# Nanobody substitutions against a head decoration protein

The target was a head decoration protein, or possibly one domain of it, and the binder was a 123-residue nanobody.

Target sequence: MSMQEKFETTMDNLFAASQIMPVVNDSMTIKKSQGVLKRGALLDKDGNLCTVDSGKTTISEVYAVLAEDVDTASADKSAPVYLTGEFNEDALSFKTENSAAIADFKPSARKVGIFFKKSI

Starting nanobody: QVQLQESGGGLVQPGGSLRLSCAASGDTFNIYLMGWYRQAPGHQRELVAVKFLERAANYTESVKGRFTISRDNARKMVYLQMNSLKPEDTAVYYCNASQGNYWDDGDEPIYYWGQGTQVTVSS

This is the structural model for those sequences.
């Protein structure tokens, strides 16, 4: 098992400037064959990067936010995630095919305690 | 615009049980999260349990198996059943709730706190 942990000491913008609600941490299995997923990736409950289909009739339900970069090229990986929190939406990522936008994922995210905040 | 009112605290012997209640009133639409925190003298406020609409409850490690959070969405209530109480559970317990505003370009949750209810576990 590859233990590629990237230590990011930067003051990245993932968390919104003000954290009022609890951040709940966990780990989960991230499915293989998704390349390198970045800290801030939106994940569904199965460990897949969130996406929408053509016509947006099927929209991934957000489950967690990836807490560190993970390389999934050759194997499923166990990785730390945030189950809840207030996140800068500019630092979140998802599959952009089919004109996906961050707004597509807001309804499911807020139901599990994940809030997308703007830096206005 | 949301008021939280706790009840059910008190004095109990080690090994005993208490059930805390928290009622939400006012403009209670879109409450996505309700939970309990506690603060012992000389300590920072810590999460005890949280319940979301679409997620299993989460608990701090020291209370797992002893405390159970439950939520009655129709009555806008959250409960904390506390069993097998220990002296280290002595604290002021605060109810909280998160209310979302999904009409804006970004989510801006509003976070509400109750005034707290004292739980004292001593022999």
């Amino acid at each position: 098992m590859s233990m590629q942990e990237k230590f990011e000491t930067t003051m990245d913008n993932l968390f919104a400037a003000s954290q009022i609600m609890p951040v709940v941490n966990d780990s989960m299995t991230i499915k293989k064959s998704q390349g390198v997923l970045k800290r801030g990736a939106l994940l569904d409950k199965d460990g897949n990067l969130c996406t929408v289909d053509s016509g947006k009739t099927t929209i991934s339900e957000v489950y967690a936010v990836l807490a560190e970069d993970v390389d999934t090229a050759s194997a499923d990986k166990s990785a730390p995630v945030y189950l809840t929190g207030e996140f800068n939406e500019d630092a979140l990522s998802f599959k952009t095919e089919n004109s996906a936008a961050i707004a597509d994922f807001k309804p499911s995210a807020r139901k599990v305690g994940i809030f997308f905040k703007k830096s206005i | 615009q949301v008021q939280l009112q706790e009840s059910g605290g008190g004095l109990v012997q080690p090994g005993g049980s208490l059930r805390l209640s928290c009622a939400a009133s006012g403009d209670t639409f879109n409450i996505y999260l309700m939970g309990w925190y506690r603060q012992a003298p000389g300590h920072q406020r810590e999460l005890v349990a949280v319940k979301f609409l679409e997620r299993a409850a989460n608990y701090t490690e020291s209370v797992k198996g002893r405390f159970t959070i439950s939520r009655d969405n129709a009555r806008k209530m959250v409960y904390l059943q506390m069993n097998s109480l220990k002296p280290e559970d002595t604290a002021v317990y605060y109810c909280n709730a998160s209310q979302g505003n999904y009409w804006d370009d970004g989510d801006e949750p509003i976070y509400y706190w109750g005034q707290g209810t004292q739980v004292t576990v001593s022999s």

The site on the target comprised a loop (I20, M21, P22, V24), a helical patch (K106, R110, K111, V112), a strand (I114 to K117) and neighbors including Y63, L83, T84, E86 and K118. Numbering is sequential along each chain and follows no antibody scheme.

All structures and the effect of every substitution came from computer prediction, not measurement. Each variant was built on the current lead, initially the starting nanobody, and compared with it.

## R55K

With R55K, predicted recognition of the target deteriorated, so the lead stood. In CDR2, R55 had lain against target Y63, L83 and V112 and hydrogen-bonded to their backbones. The variant could not be placed reliably, but lysine, though still positive, probably could not reproduce the bonding of arginine's broad guanidinium group.

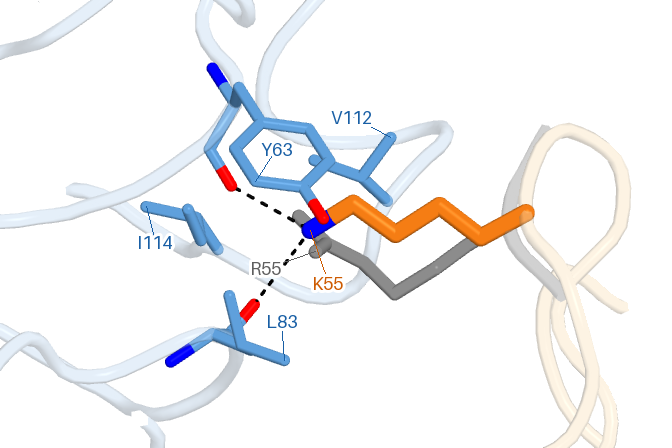
R55K near target Y63, L83 and V112, with the old side chain gray, the new one orange and target residues blue. The close-ups each come from a single predicted structure, whose polar contacts are dashed; the discussion ignores those that don't recur across predictions.

## P109V

The binder with P109V roughly matched the current lead in predicted binding and was not adopted. The CDR3 proline had rested on target F115. The variant's pose was too uncertain to say what valine did there.

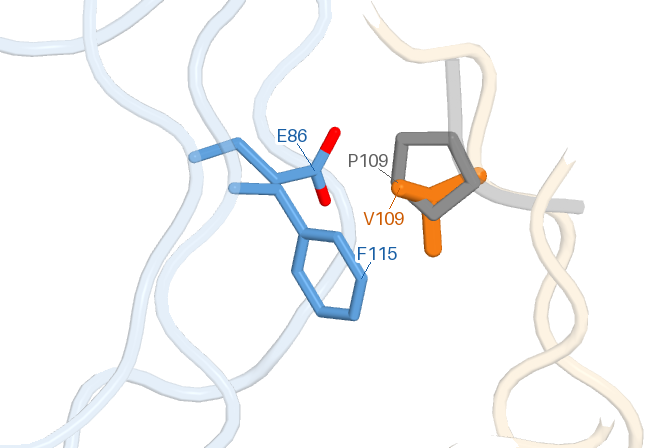
P109V near target E86 and F115.

## L33M/M34V/N58F/G106F

Under L33M/M34V/N58F/G106F, predicted affinity rose sharply, and this became the current lead. In CDR2, N58 had touched only target V24, whereas F58 also covered L83 and T84, a largely nonpolar patch suited to a ring. In CDR3, F106 lay against target K118, which glycine had only grazed.

In CDR1, M33 settled on target M21 where leucine had brushed it, while position 34 made no lasting contact either way. Binder L53 also gained a backbone hydrogen bond to target K111. Added nonpolar contact probably helped, but no single substitution could be credited.

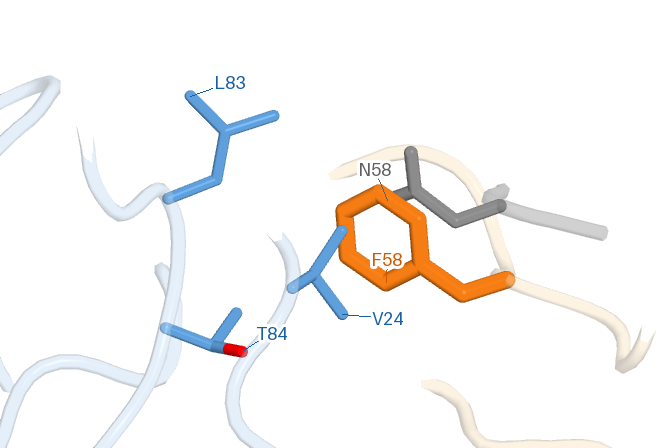
N58F near target V24, L83 and T84.

## P109L

With P109L included, the binder was predicted to outbind the current lead, and it took over. In that lead, proline only skimmed target M21 and F115, while leucine sat against E86 and F115. Its longer reach plausibly filled space that proline, and the earlier valine, could not.

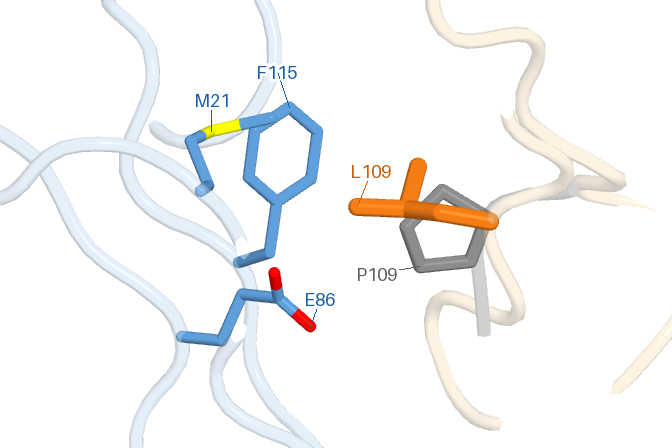
P109L near target M21, E86 and F115.

## E54K/F58Y/S98L/Y111R

Predicted recognition deteriorated with E54K/F58Y/S98L/Y111R, which was dropped. Binder K54 traded the salt bridge with target K111 for one with E61, and Y58 lost target T84. In CDR3, R111 gave up tyrosine's hydrogen bond to target E86 for one to the I20 backbone, and L98 reached target I20 and M21. The new contacts apparently did not repay the losses.

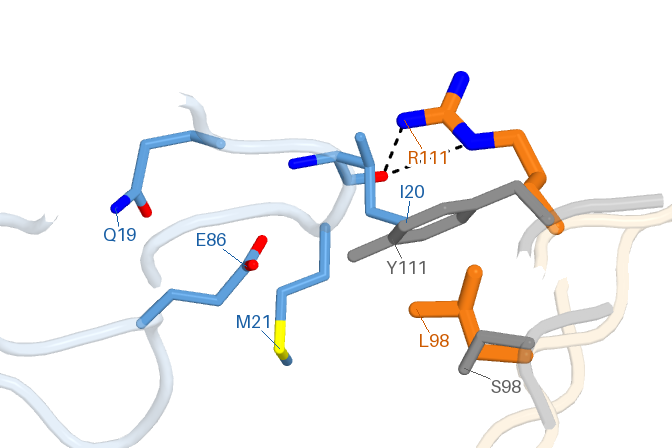
Y111R and S98L near target I20, M21 and E86.

## Y102F

The binder with Y102F was about level with the current lead in modelled binding and was not kept. This CDR3 tyrosine had no persistent contact, while phenylalanine lay against target R110 and F115. The extra contact brought no evident benefit.

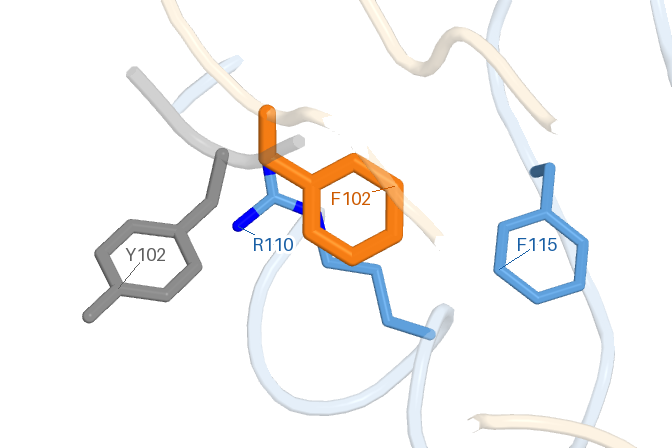
Y102F near target R110 and F115.

## Y32Q/L53E/F58E/D105K

Under Y32Q/L53E/F58E/D105K, computed affinity fell steeply, and the lead stood. Binder E58 touched target M1 and V24 but left L83 and T84, and Q32 in CDR1 kept target F115 but lost R110. Binder positions 53 and 105 retained their backbone hydrogen bonds, while R55 lost its side-on contact with target Y63. A charge on the nonpolar patch was one plausible cost.

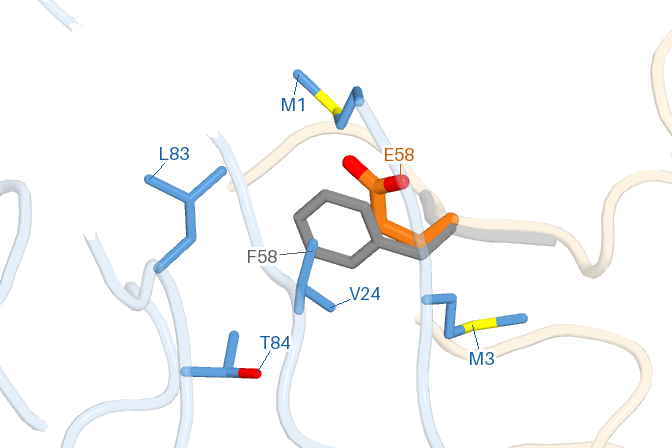
F58E near target V24, L83 and T84.

## E54L

Carrying E54L, the binder was predicted to underperform the current lead, which stayed. Leucine preserved both the backbone hydrogen bond and the close contact with target K111, but could not form the salt bridge. This suggested that the negative charge itself mattered.

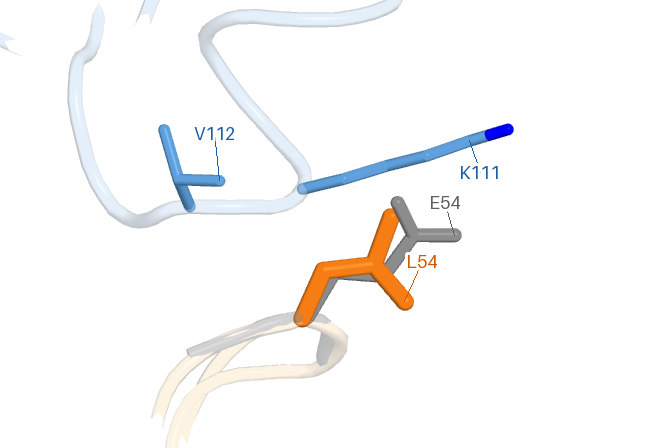
E54L near target K111 and V112.

## S98A

Predicted recognition improved with S98A, making this the current lead. At this CDR3 position, serine and alanine alike only grazed target M21, so the contacts did not explain the gain.

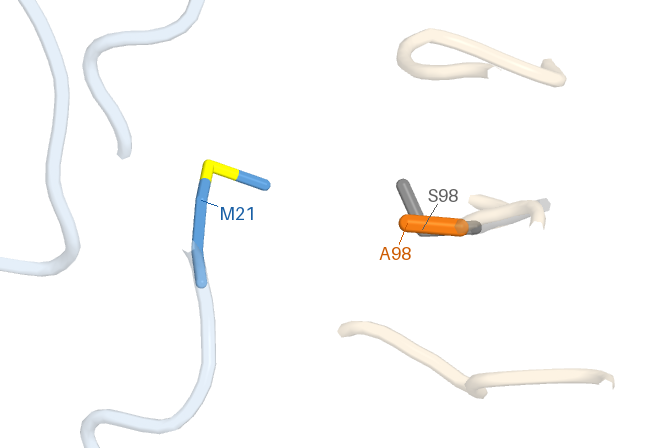
S98A near target M21.

## Y32F/A57P/F106S/L109P

The binder with Y32F/A57P/F106S/L109P fell far short of the current lead in predicted binding and was discarded. Binder P109 lost target E86 and F115, S106 lost K118, and F32 lost R110. Position 57 in CDR2 stayed out of contact, and the salt bridge from binder E54 disappeared. Undoing the helpful P109L probably contributed, though the causes were not separated.

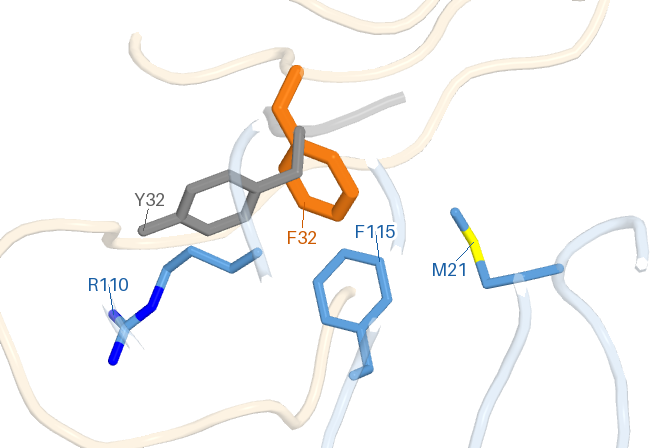
Y32F near target M21, R110 and F115.

## Y32K/D105N/D107L/E108D

Under Y32K/D105N/D107L/E108D, predicted affinity dropped heavily, leaving the lead in place. In CDR3, D107 had formed a salt bridge with target R110 and hydrogen bonds with the F116 backbone, whereas leucine merely touched K117. Binder D108 lost the salt bridge to target K117, and N105 the hydrogen bond to K106.

Binder K32 also put a positive charge beside target R110. Although binder D104 picked up a salt bridge with that arginine, the loop's charge match to this basic surface seemed largely undone.

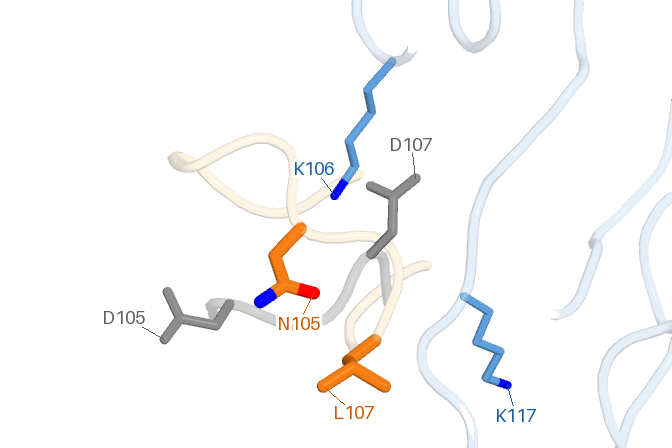
D107L and D105N near target K106 and K117, with the old binder laid onto the new pose.

## Y32N/N101D/F106D/L109I

With Y32N/N101D/F106D/L109I included, the binder was expected to trail the current lead and was set aside. Binder D106 lost target K118 despite its complementary charge, and I109 kept F115 but exchanged E86 for M21. Binder N32 lost target R110, and position 101 in CDR3 remained unengaged. The unchanged D107 lost its salt bridge too, suggesting that the loop had shifted.

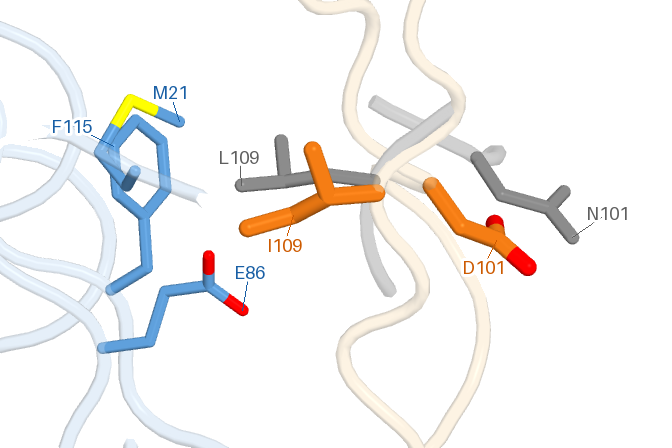
L109I and N101D near target M21, E86 and F115.

## Y32V

Predicted recognition was essentially unaltered by Y32V, and the lead stayed. Valine kept target F115 and lost R110, which binder Y102 then contacted, perhaps compensating. An aromatic ring thus seemed dispensable here, and losing this R110 contact was unlikely by itself to explain the earlier declines.

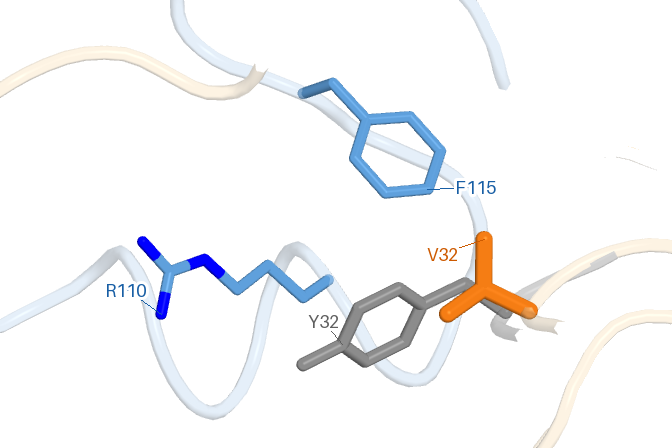
Y32V near target R110 and F115.

## A56P

The binder with A56P tracked the current lead in predicted binding and was not carried forward. Neither residue at this CDR2 position held a contact with the target, and the loop apparently tolerated proline's rigidity.

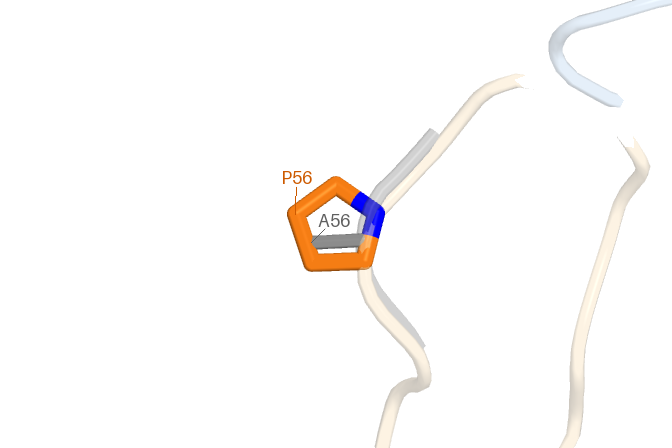
A56P, with no target residue near enough to be drawn.

## L53E/F58L/W103E/E108D

Under L53E/F58L/W103E/E108D, modelled affinity declined, so the lead was retained. Binder L58 kept target V24 but lost L83, and D108, a carbon shorter than glutamate, lost the salt bridge to target K117. Binder E53 kept its backbone bond to target K111, and position 103 in CDR3 stayed out of contact. Shorter reach at 58 and 108 may have outweighed new contacts elsewhere with target I20 and R110.

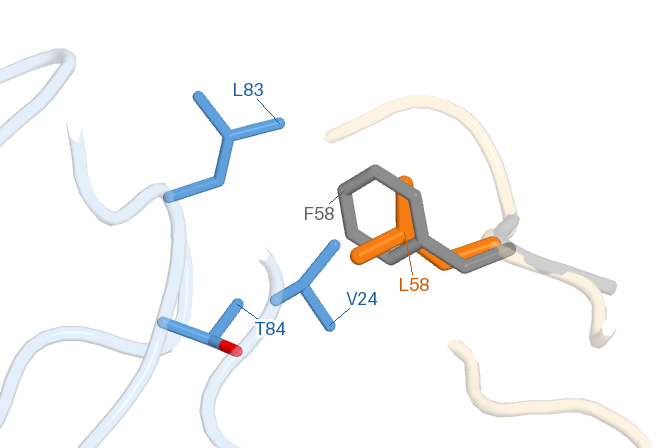
F58L near target V24, L83 and T84.

## F52L

With F52L present, the binder was predicted to underperform the current lead by a wide margin, and the lead stood. The CDR2 phenylalanine had spanned target M21, T84, V112 and G113, while leucine reached only V112 and G113. Binder Y111 also lost its close contact with target M21. Being hydrophobic seemed insufficient without the ring's breadth.

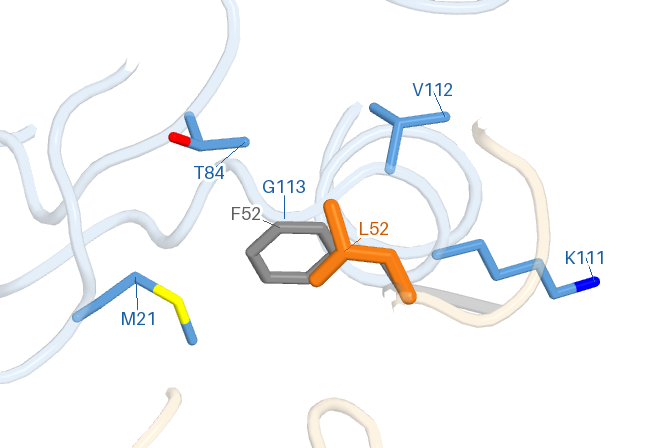
F52L near target M21, T84, V112 and G113.

## R55E

Predicted recognition deteriorated severely with R55E, which was not kept. Glutamate lost arginine's contacts with target Y63, L83 and V112, and neighboring binder E54 lost its salt bridge to target K111. A carboxylate cannot donate hydrogen bonds and would probably be repelled by backbone carbonyls.

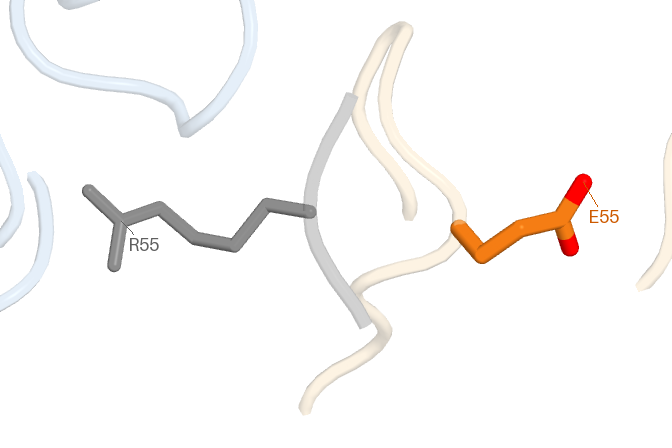
R55E, with the old binder laid onto the new pose and no target residue near enough to be drawn.

## R55G

The binder with R55G fell below the current lead in predicted binding, and the lead stayed. Without a side chain, position 55 no longer engaged target Y63, L83 or V112. The milder decline than with glutamate suggested that an opposite charge cost more than an empty site.

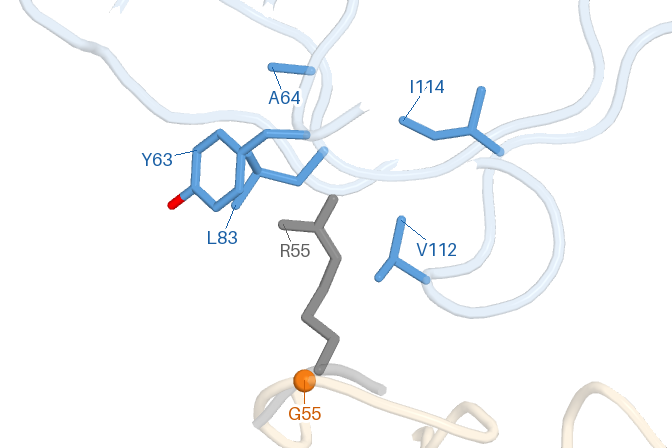
R55G near target Y63, L83 and V112.

## Final design

The best design was the S98A variant, carrying L33M/M34V/N58F/S98A/G106F/P109L. It was predicted to bind far better than the starting nanobody, with a confidently modelled interface.

Final nanobody: QVQLQESGGGLVQPGGSLRLSCAASGDTFNIYMVGWYRQAPGHQRELVAVKFLERAAFYTESVKGRFTISRDNARKMVYLQMNSLKPEDTAVYYCNAAQGNYWDDFDELIYYWGQGTQVTVSS

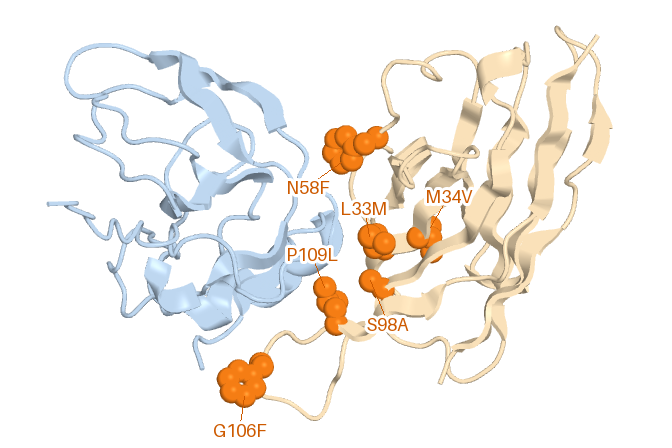
The final complex, with the target pale blue, the binder pale orange and the side chains that differ from the start as orange spheres.

## What the predictions favored

In CDR2, the predictions favored phenylalanine at binder position 52 to span target M21, T84, V112 and G113, glutamate at 54 to pair with target K111, and arginine at 55 to bond with the target backbone. In CDR3, they favored leucine at 109 against target E86 and F115, and alanine over serine at 98.

Evidence from combined substitutions was less direct. It supported binder F58 over target V24 and L83, F106 against target K118, and the acids D107 and E108 opposite target R110 and K117. Binder positions 32, 56 and 102 tolerated the single substitutions tried, without predicted gain.

The changes to avoid were replacing binder R55, especially with an acid, shrinking F52, removing the charge at 54 and, more tentatively, putting charge at 58 or stripping or shortening the CDR3 acids at 107 and 108.